# Side-chain substitutions in a minibinder for FliT

The target is the flagellar protein FliT from Desemzia: MTNQQSNRLEILNQLSQGLQKWDGSSEQANEIVANNHTLLAELKKVDSMLHRQGNGSYTKEEQDQVATIVESQQSLLTVIKKDRAAILDKMKQMNQKNKVVDNYYTSFQQPIFVDRGM

The starting design is a 71-residue minibinder: SLREAFNALFQVTMDPLELIKFMKELKGMLEVEVNELGRPDFRKDIETLQKWIDALEIIAKDNIHILEKMQ

Backbone model:
Amino acid sequence: MTNQQSNRLEILNQLSQGLQKWDGSSEQANEIVANNHTLLAELKKVDSMLHRQGNGSYTKEEQDQVATIVESQQSLLTVIKKDRAAILDKMKQMNQKNKVVDNYYTSFQQPIFVDRGM
Amino acid sequence: SLREAFNALFQVTMDPLELIKFMKELKGMLEVEVNELGRPDFRKDIETLQKWIDALEIIAKDNIHILEKMQ
């Protein structure tokens, strides 16, 4: 294992660890994504050096870490989709609630007092 | 090959571009609710959606870059 292969594995480890420690909040997700963007820029540099040296092939350990990163991104996307669905449902429920209230007040402006006033 | 399987897994399971589109559409609908219909209840939700859009845009750019490197 060359020094640059050791560096590539360490970058991949940091990418996967950041995503695995995510607390589920959008605030931390943005911090993790920003940090991972920086790590991916470093990964690109190291990967390019290894390819120039003829040592660009990913080891089994490196491939396993990439699979872990992909799985963690799938979990992130699932949480994002769920959060969007909850916000959409909130909007739909509030619109239905307002429609029900409007109908209720319209009904009450009519007839009970008229019956007694006659 | 393993590289091909990896590229397919990464590409198929990482489709943030469609999710960005849906998030922007919902954000726009909530902006109407707040700005035109006077329903401030959604202001925090708009902020949350924007944070997710920002994260997804970075992820989408980075995913394309990774796929090019992994060939």

The site is mostly helical. The binder's first helix follows the target from Gln63 to Asn95, and its second returns past target Lys90 and Ile87 toward Trp22, Val33 and Leu40. All structures and outcomes here are computed predictions, judged at the interface, and none is measured. Each variant is made from the working design, the best so far, which is initially the starting sequence.

## Leu30 to Phe

Binder Leu30, in the first helix, rests against target Met91. The Phe variant is predicted to perform far worse than the working design. It cannot be placed reliably on the target, so its contacts are unknown, but the aromatic ring may be too bulky here. Leu30 stays.

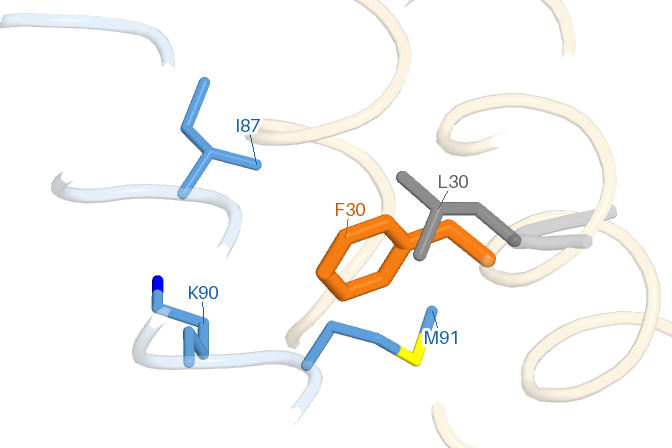
Leu30 to Phe beside target Ile87, Lys90 and Met91, with the old side chain gray, the new one orange and target residues blue. These views use one predicted model apiece and draw its polar contacts as dashes; some don't hold up in repeat predictions, and the text doesn't count them.

## Met23 to Arg

Binder Met23, also in the first helix, lies against target Arg84. With Arg in its place, predicted binding gets much worse. No dependable arrangement emerges, plausibly because one positive charge now faces another. Met23 is kept.

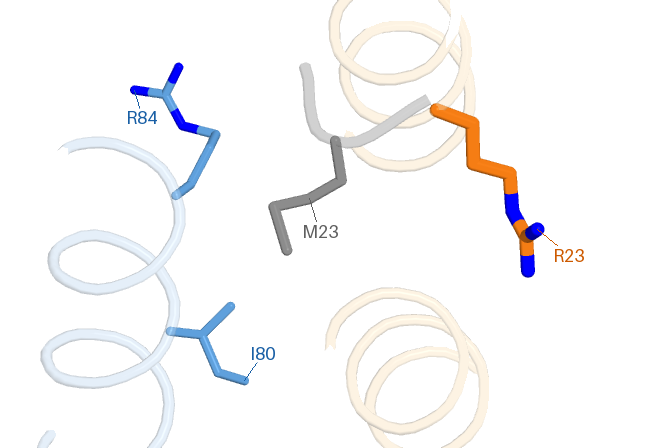
Met23 to Arg, laid onto the earlier design's pose, with target Ile80 and Arg84.

## Leu30 to Glu

This substitution puts an acid where binder Leu30 meets target Met91. The binder is expected to grip far more loosely, and its position on the target becomes uncertain. Together with the Phe variant, this suggests a need for both nonpolar character and moderate size. Leu30 remains.

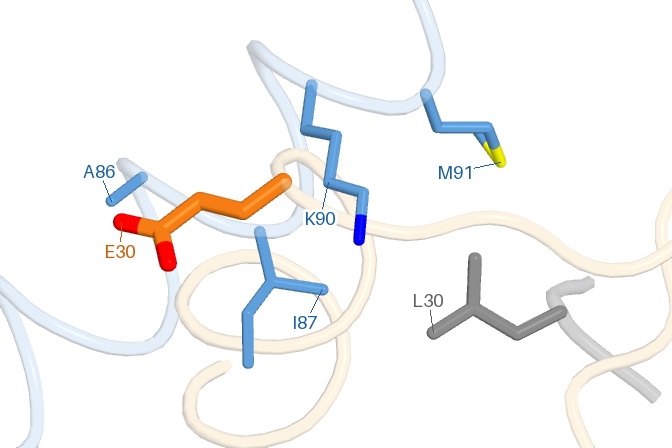
Leu30 to Glu, laid onto the earlier design's pose, with target Ala86, Ile87, Lys90 and Met91.

## Asp45 to Ala

In the second helix, binder Asp45 touches target Ile87 and forms a salt bridge with Lys90. Modelling suggests that Ala greatly hinders recognition. It still touches Ile87, but the bridge is gone, binder Asp41 and Phe42 lose Lys90, and binder Leu26 loses target Arg84. The carboxylate probably holds the lysine where its neighbours can use it. Asp45 is retained.

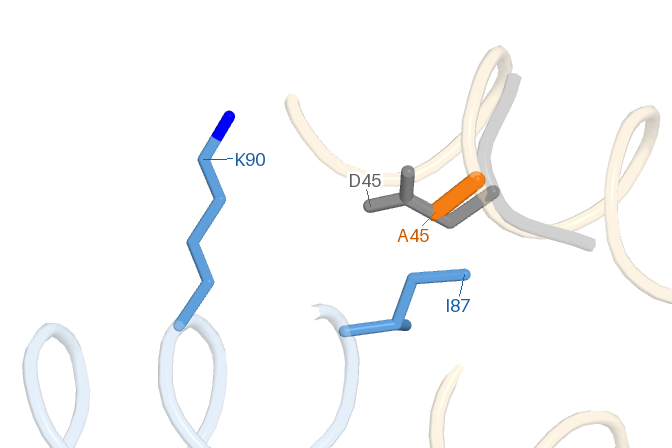
Asp45 to Ala with target Ile87 and Lys90.

## Leu19 to Ile

Binder Leu19, in the first helix, contacts target Ile80 and Lys81. The Ile variant performs worse in the prediction. It reaches only Lys81, and binder Leu2 loses target Gln63. The two side chains are isomers, so shape is the likely cause: Ile branches closer to the backbone. Leu19 stays.

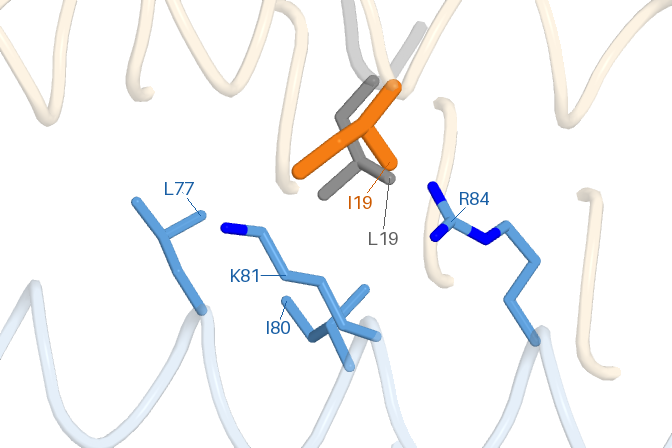
Leu19 to Ile with target Leu77, Ile80, Lys81 and Arg84.

## Leu56 to Met

Binder Leu56, in the second helix, sits against target Ile80. With Met, computed binding gets worse. Met keeps Ile80 and adds target Leu77, while binder Val12 gains target Gln73, so the contacts do not explain the decline. Leu56 is kept.

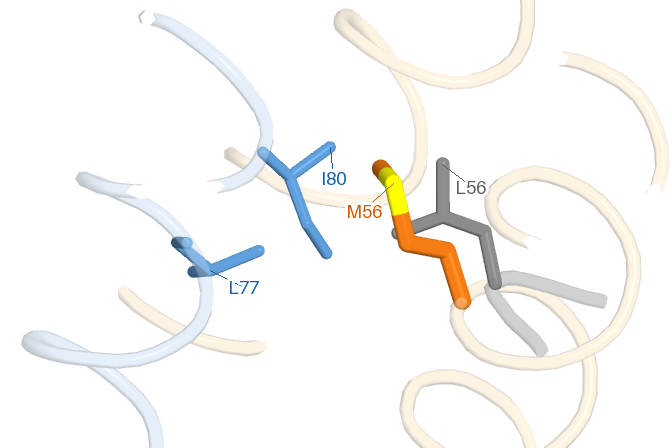
Leu56 to Met with target Leu77 and Ile80.

## Trp52 to Leu

From the second helix, binder Trp52 nestles among target Trp22, Ser26, Ala29, Leu76 and Ile80 and hydrogen bonds to Asp83. Once it becomes Leu, the predicted grip is looser. Only Ser26 and Ile80 remain in contact, and binder Leu2 loses target Gln63. Leu presumably cannot replace the broad indole ring, and it has no side-chain hydrogen bond donor. Trp52 remains.

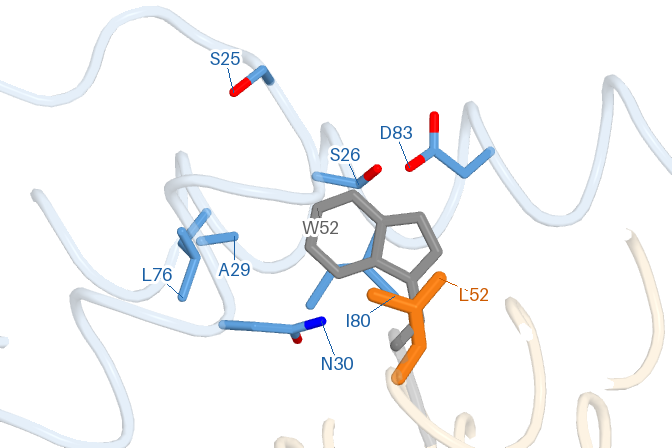
Trp52 to Leu with target residues including Ser26, Ala29, Leu76, Ile80 and Asp83.

## Leu2 to Ile

Leu2, at the start of the binder's first helix, touches target Gln63. Modelling suggests that Ile leaves recognition about the same. It meets target Tyr58 and Val66 instead, apparently an even trade. The working design keeps Leu2.

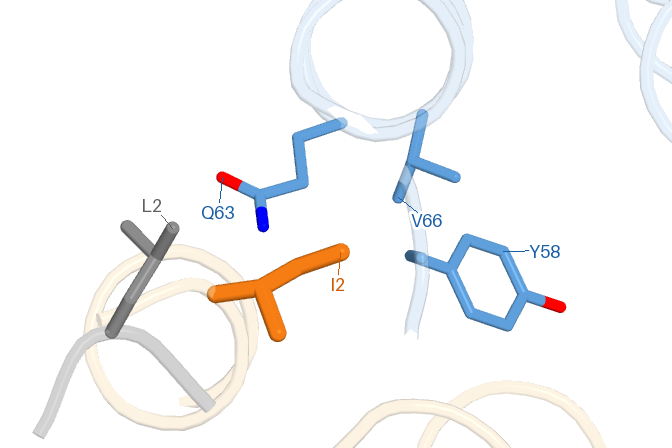
Leu2 to Ile with target Tyr58, Gln63 and Val66.

## Arg3 to Val

The next binder residue, Arg3, makes no lasting contact with the target. The Val variant is predicted to perform on par with the working design. Val makes none either, and although binder Leu2 loses target Gln63, that contact seems to matter little. Arg3 stays.

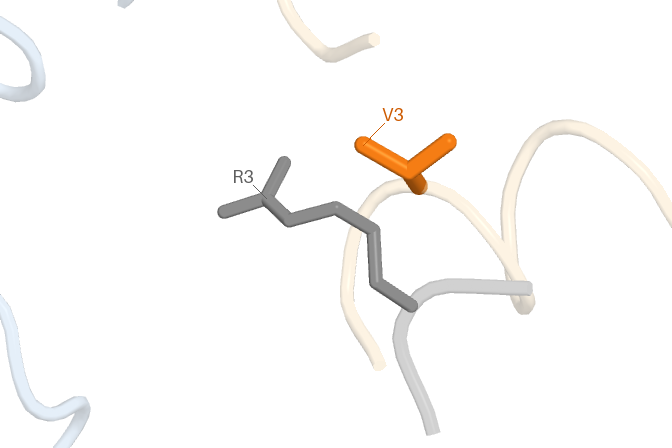
Arg3 to Val, with the old binder laid onto the new pose and no target residue close enough to draw.

## Ala55 to Asn

Binder Ala55, in the second helix, just grazes target Asn30 and Val33. With Asn, predicted binding gets worse. The new side chain presses on both and hydrogen bonds to Asn30. Elsewhere, binder Thr48 gains target Ile87, while binder Leu2 and Leu26 lose target Gln63 and Arg84, respectively. The added bulk may shift the binder at a cost that the hydrogen bond does not repay. Ala55 is retained.

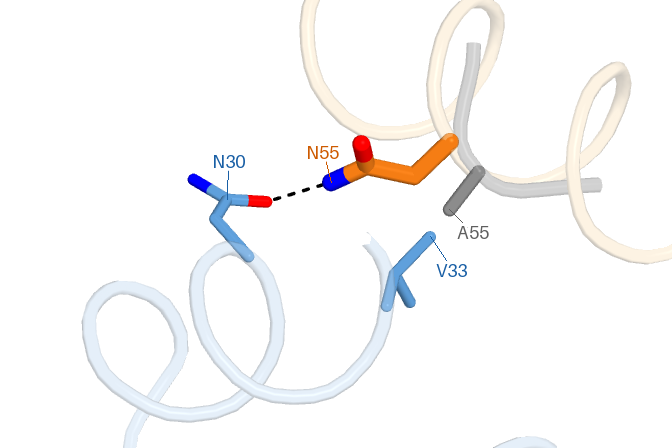
Ala55 to Asn with target Asn30 and Val33.

## Met14 to Ser

Binder Met14, in the first helix, leans on target Leu77. Once it becomes Ser, the binder is expected to grip about as tightly. Ser has no stable partner on the target, and binder Leu26 loses target Arg84, which suggests that both lost contacts are dispensable. Met14 is kept.

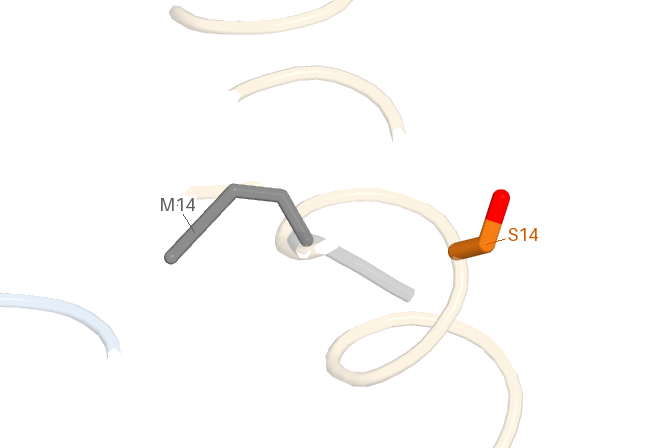
Met14 to Ser, with the old binder laid onto the new pose and no target residue near enough to draw.

## Asp62 to Val

Binder Asp62, in the second helix, hydrogen bonds to target His37 and lies against both His37 and Leu40. Modelling suggests that Val greatly enhances recognition. It gives up His37 and settles against target Leu15 and Leu40. These leucines probably suit a nonpolar side chain better than a carboxylate, which is costly to remove from water.

Elsewhere, binder Leu2 gains a backbone hydrogen bond to target Gln63, and binder Leu9 and Val12 reach target Val66 and Val70, respectively. Binder Leu26 loses target Arg84, and binder Ile66 loses target Leu40. The Val62 variant becomes the working design.

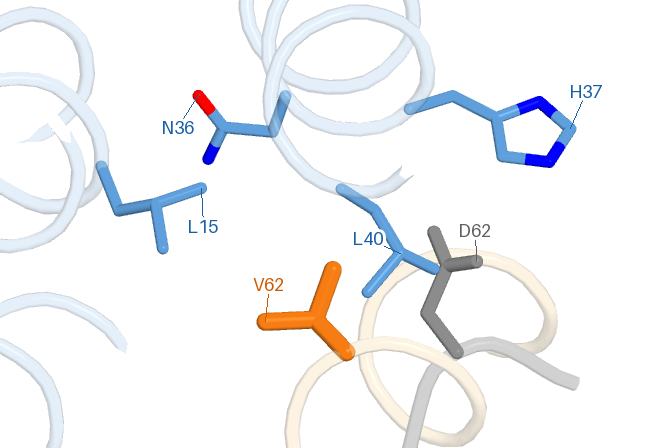
Asp62 to Val with target Leu15, Asn36, His37 and Leu40.

## Ala5 to His

In the new working design, Ala5 of the first helix touches target Gln63. The His variant performs on par with that design in the prediction. His finds no steady partner, binder Leu2 loses Gln63, and binder Leu9 loses target Val66. Binder Met70 and Ile66 pick up those same target residues, perhaps compensating. Ala5 stays.

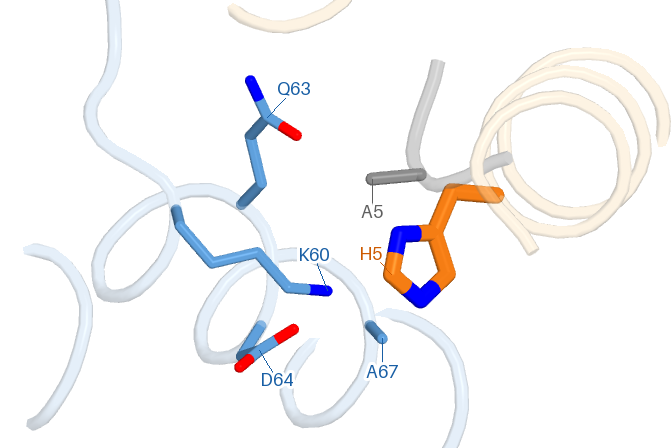
Ala5 to His with target Lys60, Gln63, Asp64 and Ala67.

## Asp41 to Glu

Binder Asp41, early in the second helix, makes a backbone hydrogen bond with target Lys90. With Glu, computed binding stays about where it was. The bond persists, as is reasonable for a backbone interaction, and the longer side chain touches target Met94 without evident benefit. Asp41 remains.

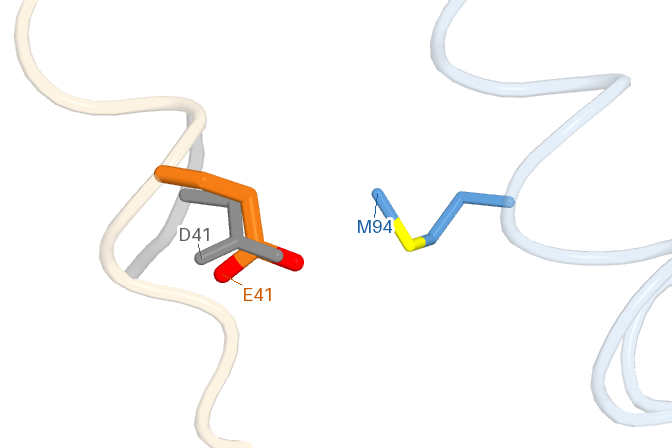
Asp41 to Glu with target Met94.

## Pro16 to Met

Binder Pro16, in the first helix, contacts target Leu77. Once it becomes Met, the binder is predicted to grip more tightly. Met keeps Leu77 and reaches target Gln73. Binder Val12 gains target Gln73 and Gln74, and binder Thr48 gains target Ser26. In exchange, binder Asp15 loses its salt bridge with target Lys81, and binder Met23 and Lys51 lose target Ile80 and Asn30, respectively.

The longer side chain likely covers this surface better, and removing proline may also relax the helix. Met16 joins Val62 in the working design.

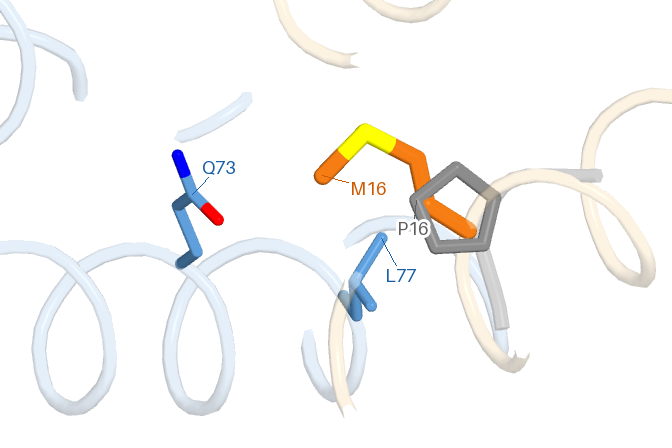
Pro16 to Met with target Gln73 and Leu77.

## Lys69 to Gly

Binder Lys69, near the end of the second helix, rests on target Asp47. Modelling suggests that Gly has little effect on recognition. It only brushes target Gly56 and Tyr58, so the lysine side chain probably contributes little. Lys69 is kept.

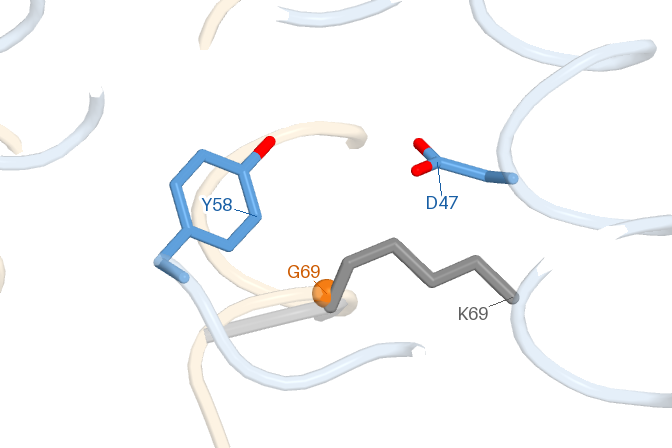
Lys69 to Gly with target Asp47 and Tyr58.

## Ile58 to Met

Binder Ile58, in the second helix, lies across target Val33, Asn36 and His37. The Met variant is predicted to match the working design. It touches the same residues, suggesting that this surface accepts either nonpolar shape. Ile58 stays.

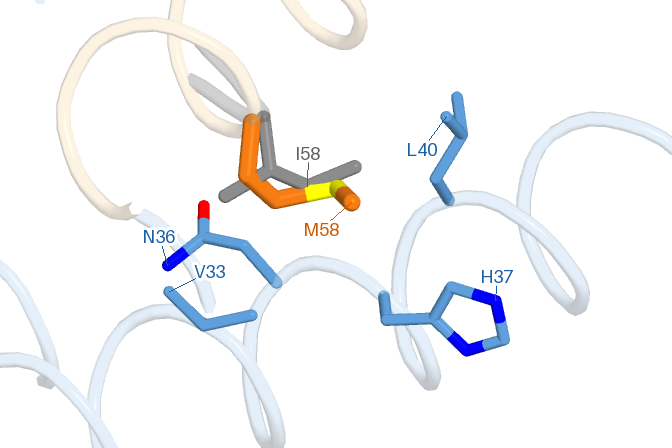
Ile58 to Met with target Val33, Asn36, His37 and Leu40.

## Phe42 to Tyr

Binder Phe42, in the second helix, sits against target Lys90, Met91 and Met94. With Tyr, predicted binding is essentially unchanged. The ring keeps the same partners, and the hydroxyl appears neither to help nor to interfere. Phe42 is retained.

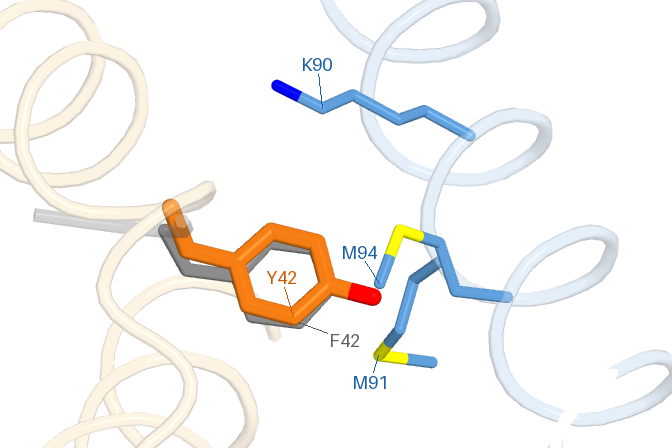
Phe42 to Tyr with target Lys90, Met91 and Met94.

## The resulting design

The best design carries Asp62 to Val and Pro16 to Met. It ranks far above the start in predicted binding, and its interface is modelled with confidence.

Its sequence is: SLREAFNALFQVTMDMLELIKFMKELKGMLEVEVNELGRPDFRKDIETLQKWIDALEIIAKVNIHILEKMQ

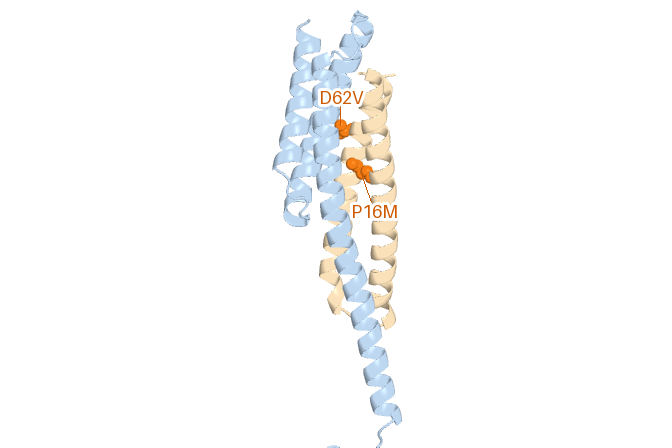
The whole final complex, with the target pale blue, the binder pale orange and the side chains that differ from the start as orange spheres.

## What FliT wants from a binder

The predictions favor a largely nonpolar face with a few well-placed polar groups. On the binder, they prefer Val at position 62, against target Leu15 and Leu40, and Met at position 16, against target Gln73 and Leu77. They also favor an acid at binder position 45 to pair with target Lys90, and the broad Trp ring at position 52 beside target Ile80 and Asp83. Among the residues compared, Leu suits binder positions 19, 30 and 56 best, and small Ala suits position 55.

The largest predicted penalties come from Phe or Glu at binder position 30, Arg at position 23 facing target Arg84, and removal of the acid at position 45. Binder positions 2, 3, 5, 14, 41, 42, 58 and 69 tolerate the substitutions tried. Extra contacts alone do not ensure better predicted binding, as binder Met56 and Asn55 show: the shape and polarity of a side chain must also suit its surroundings.